# Fitting a nanobody to a GNAT family acetyltransferase

The target is a GNAT family acetyltransferase from Bacillota: MDVNILIAESKEASEINYILKSAFKKSFEKYRFCPAYEAEDRQISEWIIDSFAYKILVNGQLQGALFVVEKNKQECELSIIAINPEFQNMGIASKAIILVEQRHANTKIWTLQTPEKETGNMHLYEKLGYVKVGNEKVNEHLNLVNYRKEW

The starting binder is a nanobody of 122 residues: EVKLVESGGGLVQPGGSLRLSCAASGFTISGYMMAWYRQTPGKQRDLVADIRVSGLTWYGDSVKGRFTISRDNTKNTVYLQMNSLKPEDTAVYYCTAIDMTRASAFRGDRSWGQGTQVTVSS

Structure prediction before any mutation:
Amino acid sequence: MDVNILIAESKEASEINYILKSAFKKSFEKYRFCPAYEAEDRQISEWIIDSFAYKILVNGQLQGALFVVEKNKQECELSIIAINPEFQNMGIASKAIILVEQRHANTKIWTLQTPEKETGNMHLYEKLGYVKVGNEKVNEHLNLVNYRKEW
Amino acid sequence: EVKLVESGGGLVQPGGSLRLSCAASGFTISGYMMAWYRQTPGKQRDLVADIRVSGLTWYGDSVKGRFTISRDNTKNTVYLQMNSLKPEDTAVYYCTAIDMTRASAFRGDRSWGQGTQVTVSS
């Protein structure tokens, strides 16, 4: 199984939106809040322009998306990672994160947030070297755990 | 500077109606999820209704069928039409905007208005 990343273009917003809607539908229903689910094509096109957006290809086919928001020259946030539900739990997310970190080799600090109820995500990030550094309440149903990785 | 200013609150008898407005300045609401919350003294703010960038709406069970949230992007304003008001609807009503302009799965910066009082009493 080959996992590759390619830079996303703003004209691909509709295809990426389909992945985001599929990957985050259950999260939105559970937490009543999920910008990655709620955004429309135009908003996603603007996100692609304003961030480092990647397509995740599995055996040459689009099955995921990953967005990196640069805070400064030394610090980036993994702000969105989405995998087609049918391809989840196959190690695709961890492979994509490693490839993106390699693409951003000058970045010294990586941050991300994940819902505290998503224990599988927390195990994934911890295996990749991320460490819990705090949490943040978003609403009555959603507490986020903050992760940080330093190189 | 992002600002949200609520208006349209007041005193009304049970069964009456009010229309709340939330005028936004310093940003364009088209990229934002907008919502109304309400708060009674000594309690946490409760989500009343929200409207997404897409126009999709959500309502709390206690207000379904009585309240309608809407947005007018050309006037940069969000509304809450409140019908069949009950004494338990008495609260300060807050407008909020959630910034969807930055790519994020679960985080958006939230701005709050100062609130408008709605009082329903016989």

The site spans helices, strands and loops of the target. The binder's CDR3 loop reaches the target's Trp47 and Phe67, bonds to its backbone at Ala36 and Ser79, and sets a ring among its Phe24, Tyr31 and Leu144. CDR1 and CDR3 both meet the target's Phe33, while CDR2 faces its charged Arg32, Glu38 and Glu40. Numbering is sequential along each chain and follows no antibody scheme.

All structures and changes in binding described here are computed predictions, not observations. Each variant is built on and compared with the current lead, initially the starting binder.

## CDR3 and the polar edge

If Ala103→Pro were made, would binding to the target suffer? No, it is predicted to hold steady, and the lead stays. The binder's alanine rests against the target's Trp47 and Phe67, with a backbone hydrogen bond to Ser79. Proline keeps these and also reaches the target's Ser51, Val69 and Ile80, but the binder's Ala105 loses touch with Ile80, which may offset the gain.

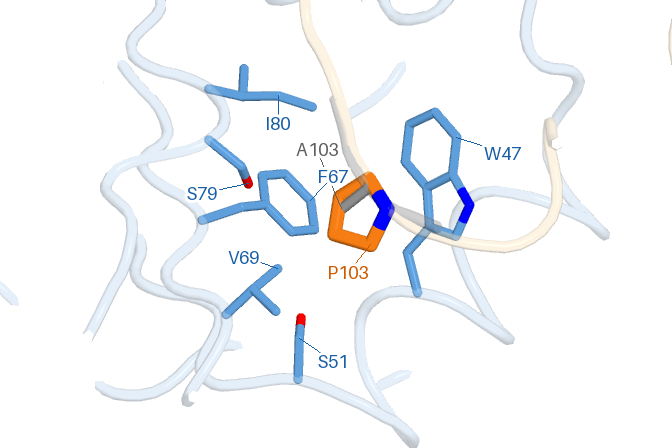
Ala103→Pro, with the old side chain in gray, the new one in orange, and target residues including Trp47, Phe67 and Ile80 in blue. Throughout, dashed lines are the polar contacts of just the one model drawn; the text goes by what most predictions agree on, which may be fewer bonds.

Is the Ala105→Ser variant worth pursuing? Not for binding, which is predicted to be about the same, so alanine stays. Both residues lie against the target's Phe24 and Ile80 and pair backbone to backbone with its Ser79. Serine adds a hydrogen bond to that backbone, perhaps only repaying the cost of taking a hydroxyl out of water.

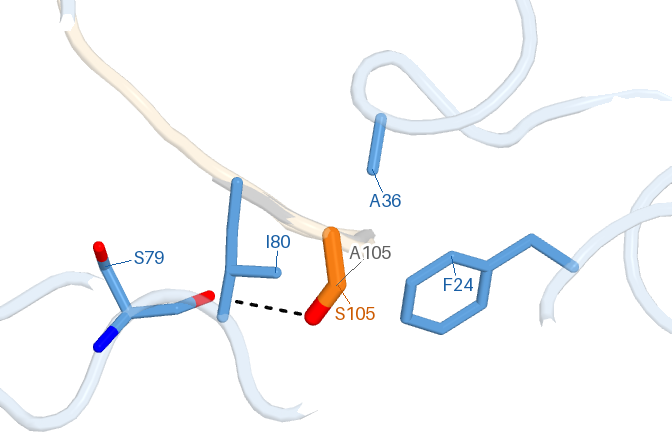
Ala105→Ser beside the target's Phe24, Ala36, Ser79 and Ile80.

Are Ile98→Arg and Phe106→Gly together likely to strengthen binding? No, they are predicted to weaken it greatly, and both are dropped. In the lead, Ile98 meets the target's Phe33, and Phe106 nestles among the target's Phe24, Ser27, Tyr31, Cys34, Pro115, Leu142 and Leu144. The variant cannot be placed reliably. Emptying a largely hydrophobic pocket and bringing a charge to a nonpolar contact could each hurt, but their effects cannot be separated.

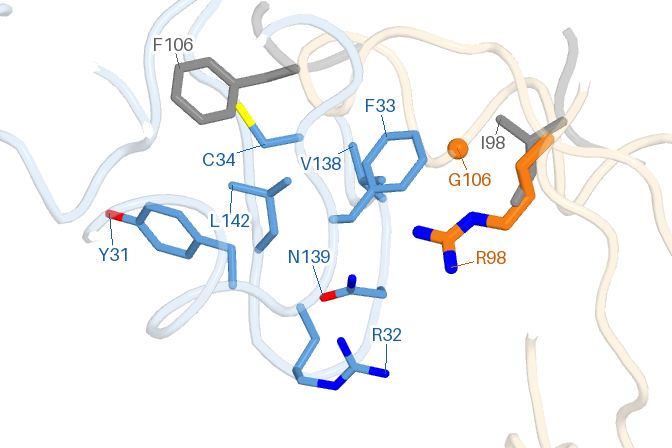
Ile98→Arg and Phe106→Gly, overlaid on the earlier design's pose, near the target's Tyr31, Phe33, Cys34 and Leu142.

Does the Met100→Tyr variant show enhanced affinity over the current lead? No, its computed affinity is comparable, and methionine stays. Methionine lies on the target's Pro35, with backbone hydrogen bonds to Gln43 and Trp47. Tyrosine also reaches the target's Phe33 and hydrogen-bonds to Glu38, but gives up the Gln43 bond, an apparently even trade.

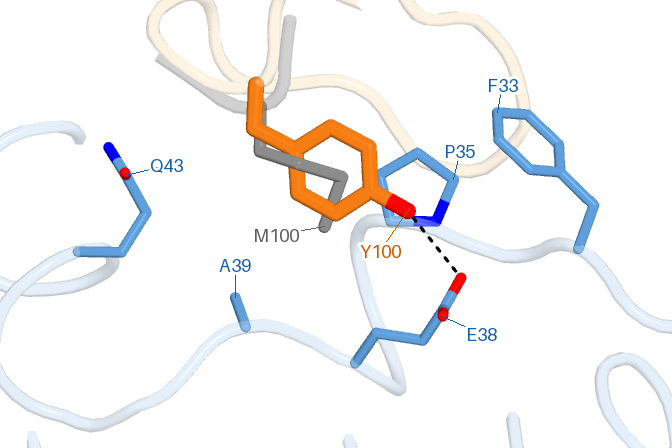
Met100→Tyr with the target's Phe33, Pro35, Glu38 and Gln43.

Does Ser54→Met make the binder–target association less stable? No, modelled stability is about the same, and the lead is unchanged. Either CDR2 side chain contacts the target's Glu40, and the binder's Ser104 picks up a contact with the target's Pro35. A longer, greasier side chain probably has little to gain beside a glutamate.

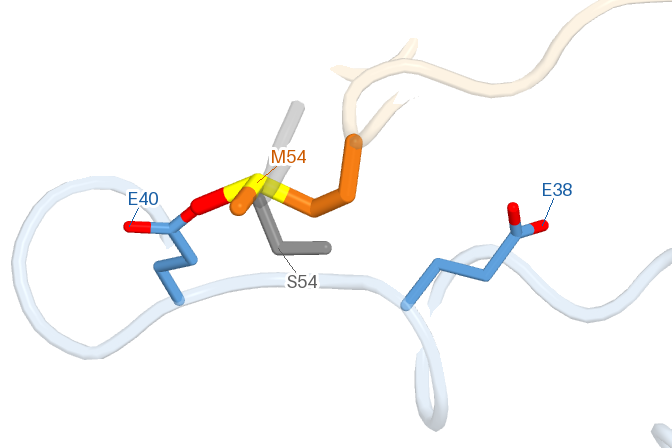
Ser54→Met next to the target's Glu38 and Glu40.

If Ala103→Val and Ala105→Val were both made, would binding suffer? Yes, it is predicted to suffer, so both alanines stay. These small CDR3 residues sit where the binder's backbone bonds to the target's Ser79, and the variant has no dependable pose to compare. Branched valines may crowd this close approach, though neither can be blamed individually.

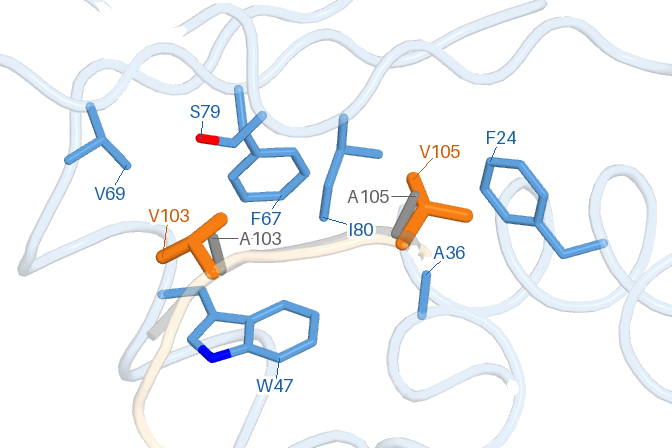
Ala103→Val and Ala105→Val among the target's Phe24, Trp47, Phe67, Ser79 and Ile80.

Is the variant with Ser54→Asp and Thr101→Ser worth pursuing? Not for binding, which is expected to be essentially unchanged, and neither edit is kept. Asp54 loses serine's contact with the target's Glu40, as might be expected between like charges. Ser101 only grazes the target's Trp47 and Asp50, where threonine has a backbone hydrogen bond to Trp47. Neither lost contact seems essential.

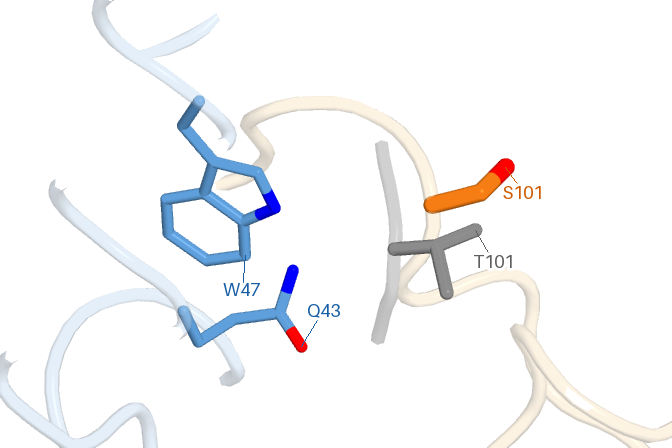
Thr101→Ser beside the target's Gln43 and Trp47.

## CDR2 and the target's Arg32 and Glu38

Are Ser54→Asn and Trp58→Phe together likely to strengthen binding? Yes, the prediction is stronger binding, and this variant becomes the current lead. Locally, contact shrinks: Asn54 leaves the target's Glu40, and Phe58 only brushes the target's Arg32, on which tryptophan rests. The binder also loses Ile98's contact with the target's Phe33 and Met100's bond to the target's Gln43.

In exchange, the binder's Tyr37 and Arg52 hydrogen-bond to the target's backbone at Val138 and Arg32 respectively, and its framework Asp46 forms a salt bridge with the target's Lys137. The nanobody may be settling differently, an effect that cannot be assigned to either edit alone.

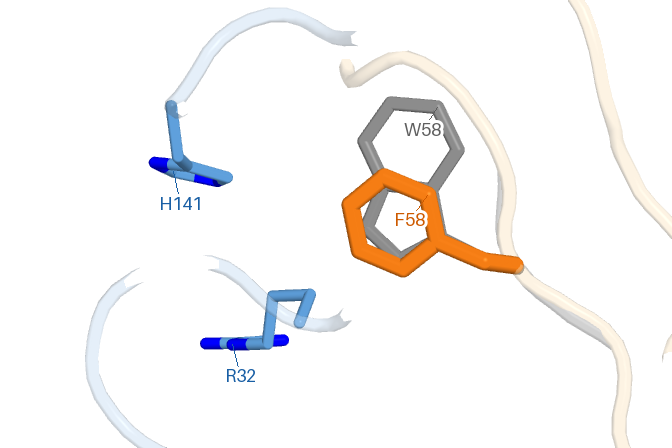
Trp58→Phe near the target's Arg32 and His141, with the old binder overlaid on the new pose.

Does the Phe58→Ala variant show enhanced affinity over the current lead? No, predicted affinity is diminished, and phenylalanine stays. Alanine loses even the light touch on the target's Arg32, although the binder's Ile98 regains the target's Phe33. The ring seems to contribute more than its modest contact suggests.

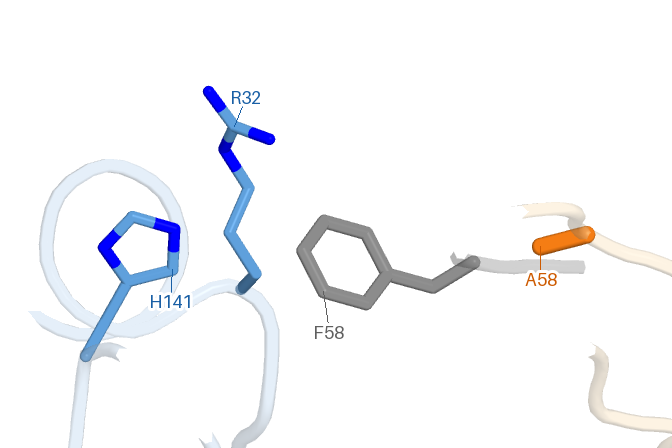
Phe58→Ala with the target's Arg32 and His141.

Does Arg52→Lys make the association less stable? Yes, it is computed to be less stable, so arginine stays. Lysine preserves the salt bridge to the target's Glu38 but not the hydrogen bond to the backbone of its Arg32. Among other shifts, the binder's Gly108 and Asp109 lose backbone bonds to the target's Gln113 and Glu136. Arginine's broad guanidinium group probably bridges its partners better than lysine's amine can.

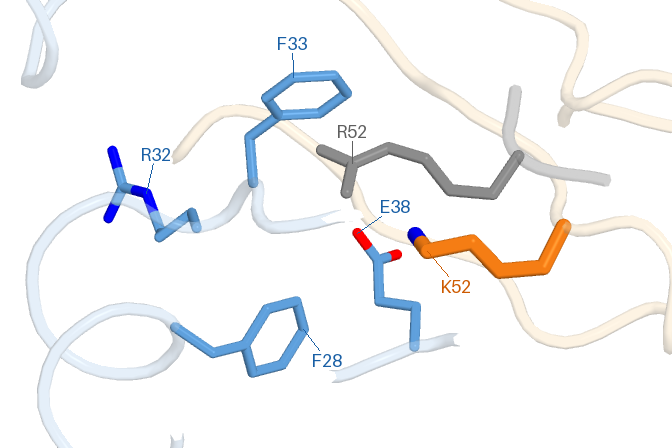
Arg52→Lys among the target's Phe28, Arg32, Phe33 and Glu38.

If Arg52→His were made, would binding suffer? Yes, predicted binding falls, and the edit is dropped. Histidine touches the target's Phe28 and hydrogen-bonds to Glu38, but lacks arginine's salt bridge and its bond to the target's Arg32 backbone. The bonds made by the binder's Tyr37 and Asp46 also vanish. Both replacements lose the Arg32 bond, which suggests that it matters.

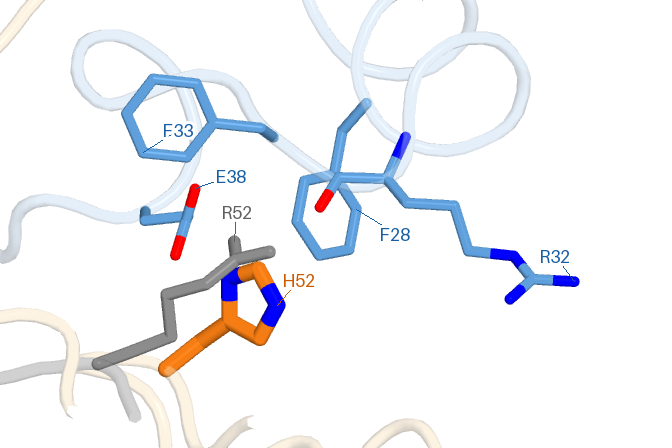
Arg52→His among the target's Phe28, Arg32, Phe33 and Glu38.

## CDR3 beside the target's Trp47

Is the Ala103→Pro variant worth pursuing on the current lead? Yes, it is predicted to bind better, and it takes over as lead. Proline again adds the target's Ser51, Val69 and Ile80 to alanine's contacts, and its ring may both fill space and stiffen the loop. The binder's Ile98 and Met100 recover the target's Phe33 and Gln43, while its Thr101 loses the bond to the target's Trp47 and its Ala105 leaves the target's Ile80. Proline makes the same contacts in the starting binder without benefit, so the gain appears to depend on the CDR2 edits.

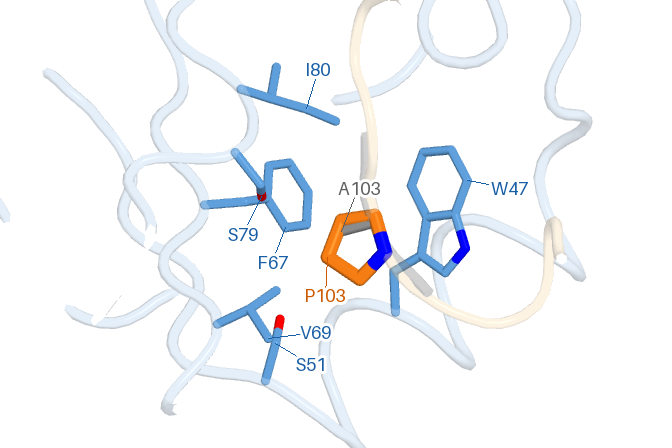
Ala103→Pro with the target's Trp47, Ser51, Phe67, Val69, Ser79 and Ile80.

Is Thr101→Leu likely to strengthen binding? Yes, stronger binding is expected, and leucine is carried into the new lead. Both residues only skim the target's Gln43 and Trp47, so the contacts do not explain the gain. A nonpolar side chain may simply be more comfortable near the tryptophan.

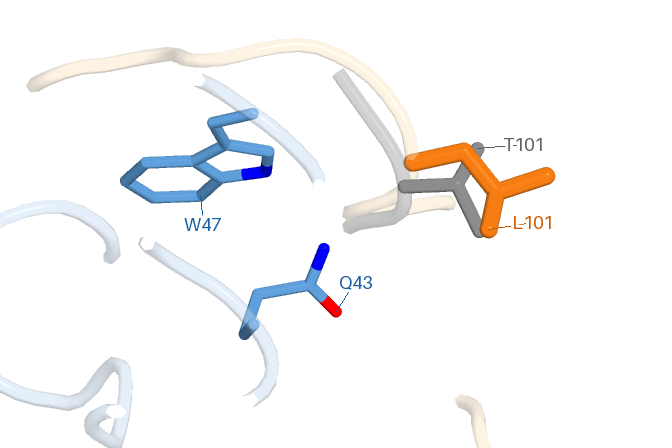
Thr101→Leu beside the target's Gln43 and Trp47.

## Around the target's Phe24 and Phe33

Does the variant with Phe58→Leu and Phe106→Tyr show enhanced affinity over the current lead? No, modelled affinity is diminished, and both phenylalanines stay. Leu58 leans on the target's Arg32, as Phe58 now does in the lead. Tyr106 remains in the pocket but loses the target's Ser27 and Leu142. Its hydroxyl may fit poorly there, although removing the ring at binder position 58 could also contribute.

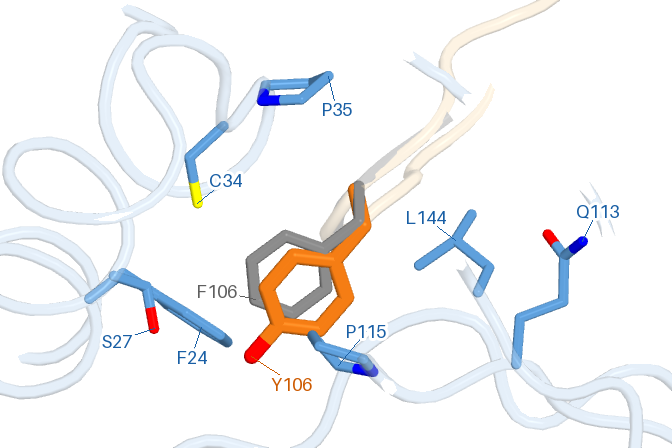
Phe106→Tyr among the target's Phe24, Ser27, Cys34, Pro115 and Leu144.

Do Met33→Leu and Ile98→Thr make the association less stable? Yes, it is predicted to be far less stable, and neither is kept. In CDR1, Leu33 meets the target's Phe33 as methionine does, whereas Thr98 loses isoleucine's light touch on that ring. The binder's Asp61, Met100 and Arg102 also lose contacts. A thinner hydrophobic cover over the ring is a plausible cause, with each edit's share unknown.

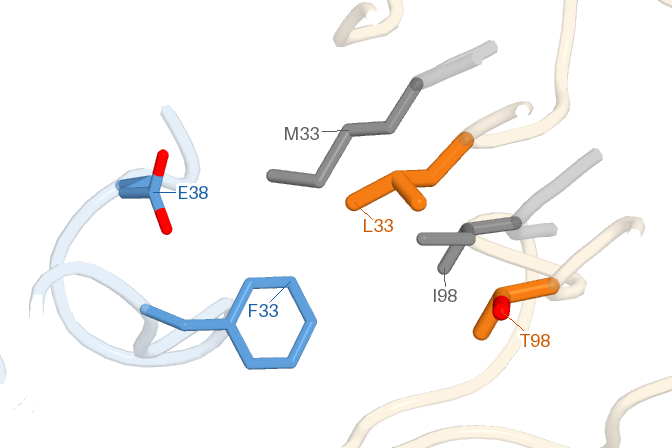
Met33→Leu and Ile98→Thr near the target's Phe33 and Glu38.

If Arg110→Gln were made, would binding suffer? Yes, it is predicted to suffer badly, so arginine stays. This CDR3 arginine only brushes the target's Phe33, Glu136 and Val138, and glutamine keeps all but Glu136. Farther away, the binder's Asp46 loses its salt bridge to the target's Lys137, and its Asp61 a backbone bond to the target's Glu140. The positive charge may help position the nanobody along this acidic stretch.

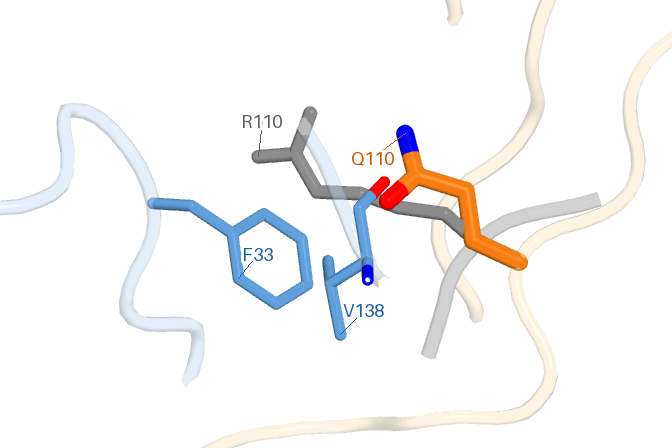
Arg110→Gln by the target's Phe33 and Val138, with the old binder overlaid on the new pose.

Is the Gly108→Tyr variant worth pursuing for binding? No, it is computed to bind far worse, and glycine stays. Glycine scarcely meets the target's Pro35, while tyrosine presses on its Phe33 and Val138. However, the binder's Met100, Phe106 and Arg107 lose contacts with the target's Gln43, Leu142 and Glu136 respectively. The added bulk, or the loss of glycine's flexibility, probably distorts CDR3.

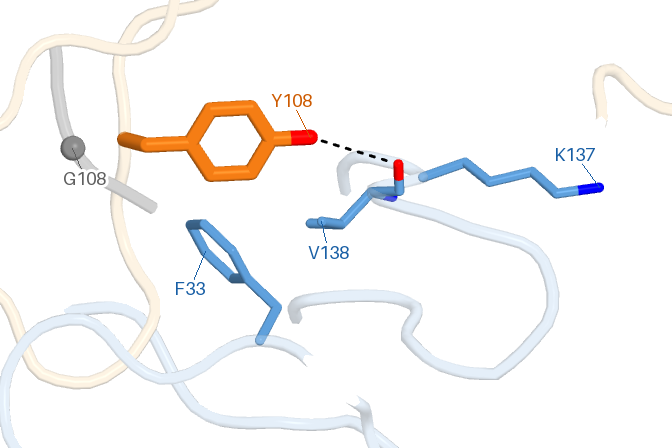
Gly108→Tyr with the target's Phe33, Lys137 and Val138.

## The whole interface

The best design carries Ser54→Asn, Trp58→Phe, Thr101→Leu and Ala103→Pro, and is predicted to bind far better than the start, with a confidently modelled interface. Its sequence is: EVKLVESGGGLVQPGGSLRLSCAASGFTISGYMMAWYRQTPGKQRDLVADIRVNGLTFYGDSVKGRFTISRDNTKNTVYLQMNSLKPEDTAVYYCTAIDMLRPSAFRGDRSWGQGTQVTVSS

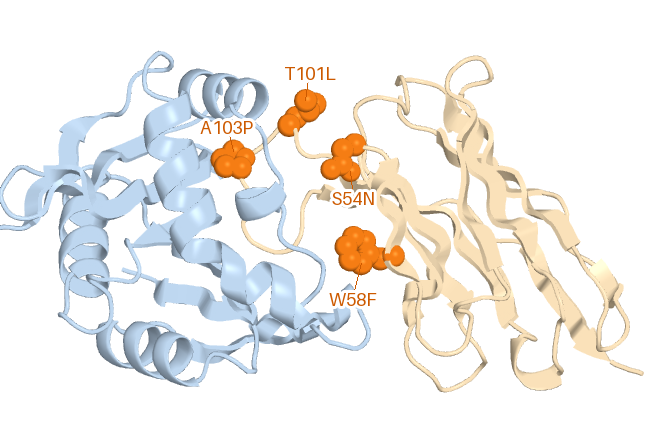
The final complex, with the target in pale blue, the binder in pale orange and the side chains that differ from the start as orange spheres.

What does this target want from a binder? The predictions favor a closely fitted CDR3, with Phe106 in the hydrophobic pocket, Pro103 against the target's Trp47 and Phe67, and backbone bonds from Ser104 and a small residue at 105, either alanine or serine. They prefer leucine at binder position 101, glycine at 108 and arginine at 110, while 100 accepts methionine or tyrosine.

Outside CDR3, they favor Arg52 bridging the target's Glu38 and Arg32 backbone, phenylalanine at binder position 58, and a pose that lets framework Tyr37 and Asp46 reach the target's Val138 and Lys137. Binder position 54 appears tolerant.

On the binder, the predictions discourage bulk at 108, glutamine at 110, lysine or histidine at 52, and alanine at 58. On the less direct evidence of paired edits, they also favor keeping hydrophobic Met33 and Ile98 by the target's Phe33, leaving the binder's Phe106 alone, and avoiding valines together at 103 and 105.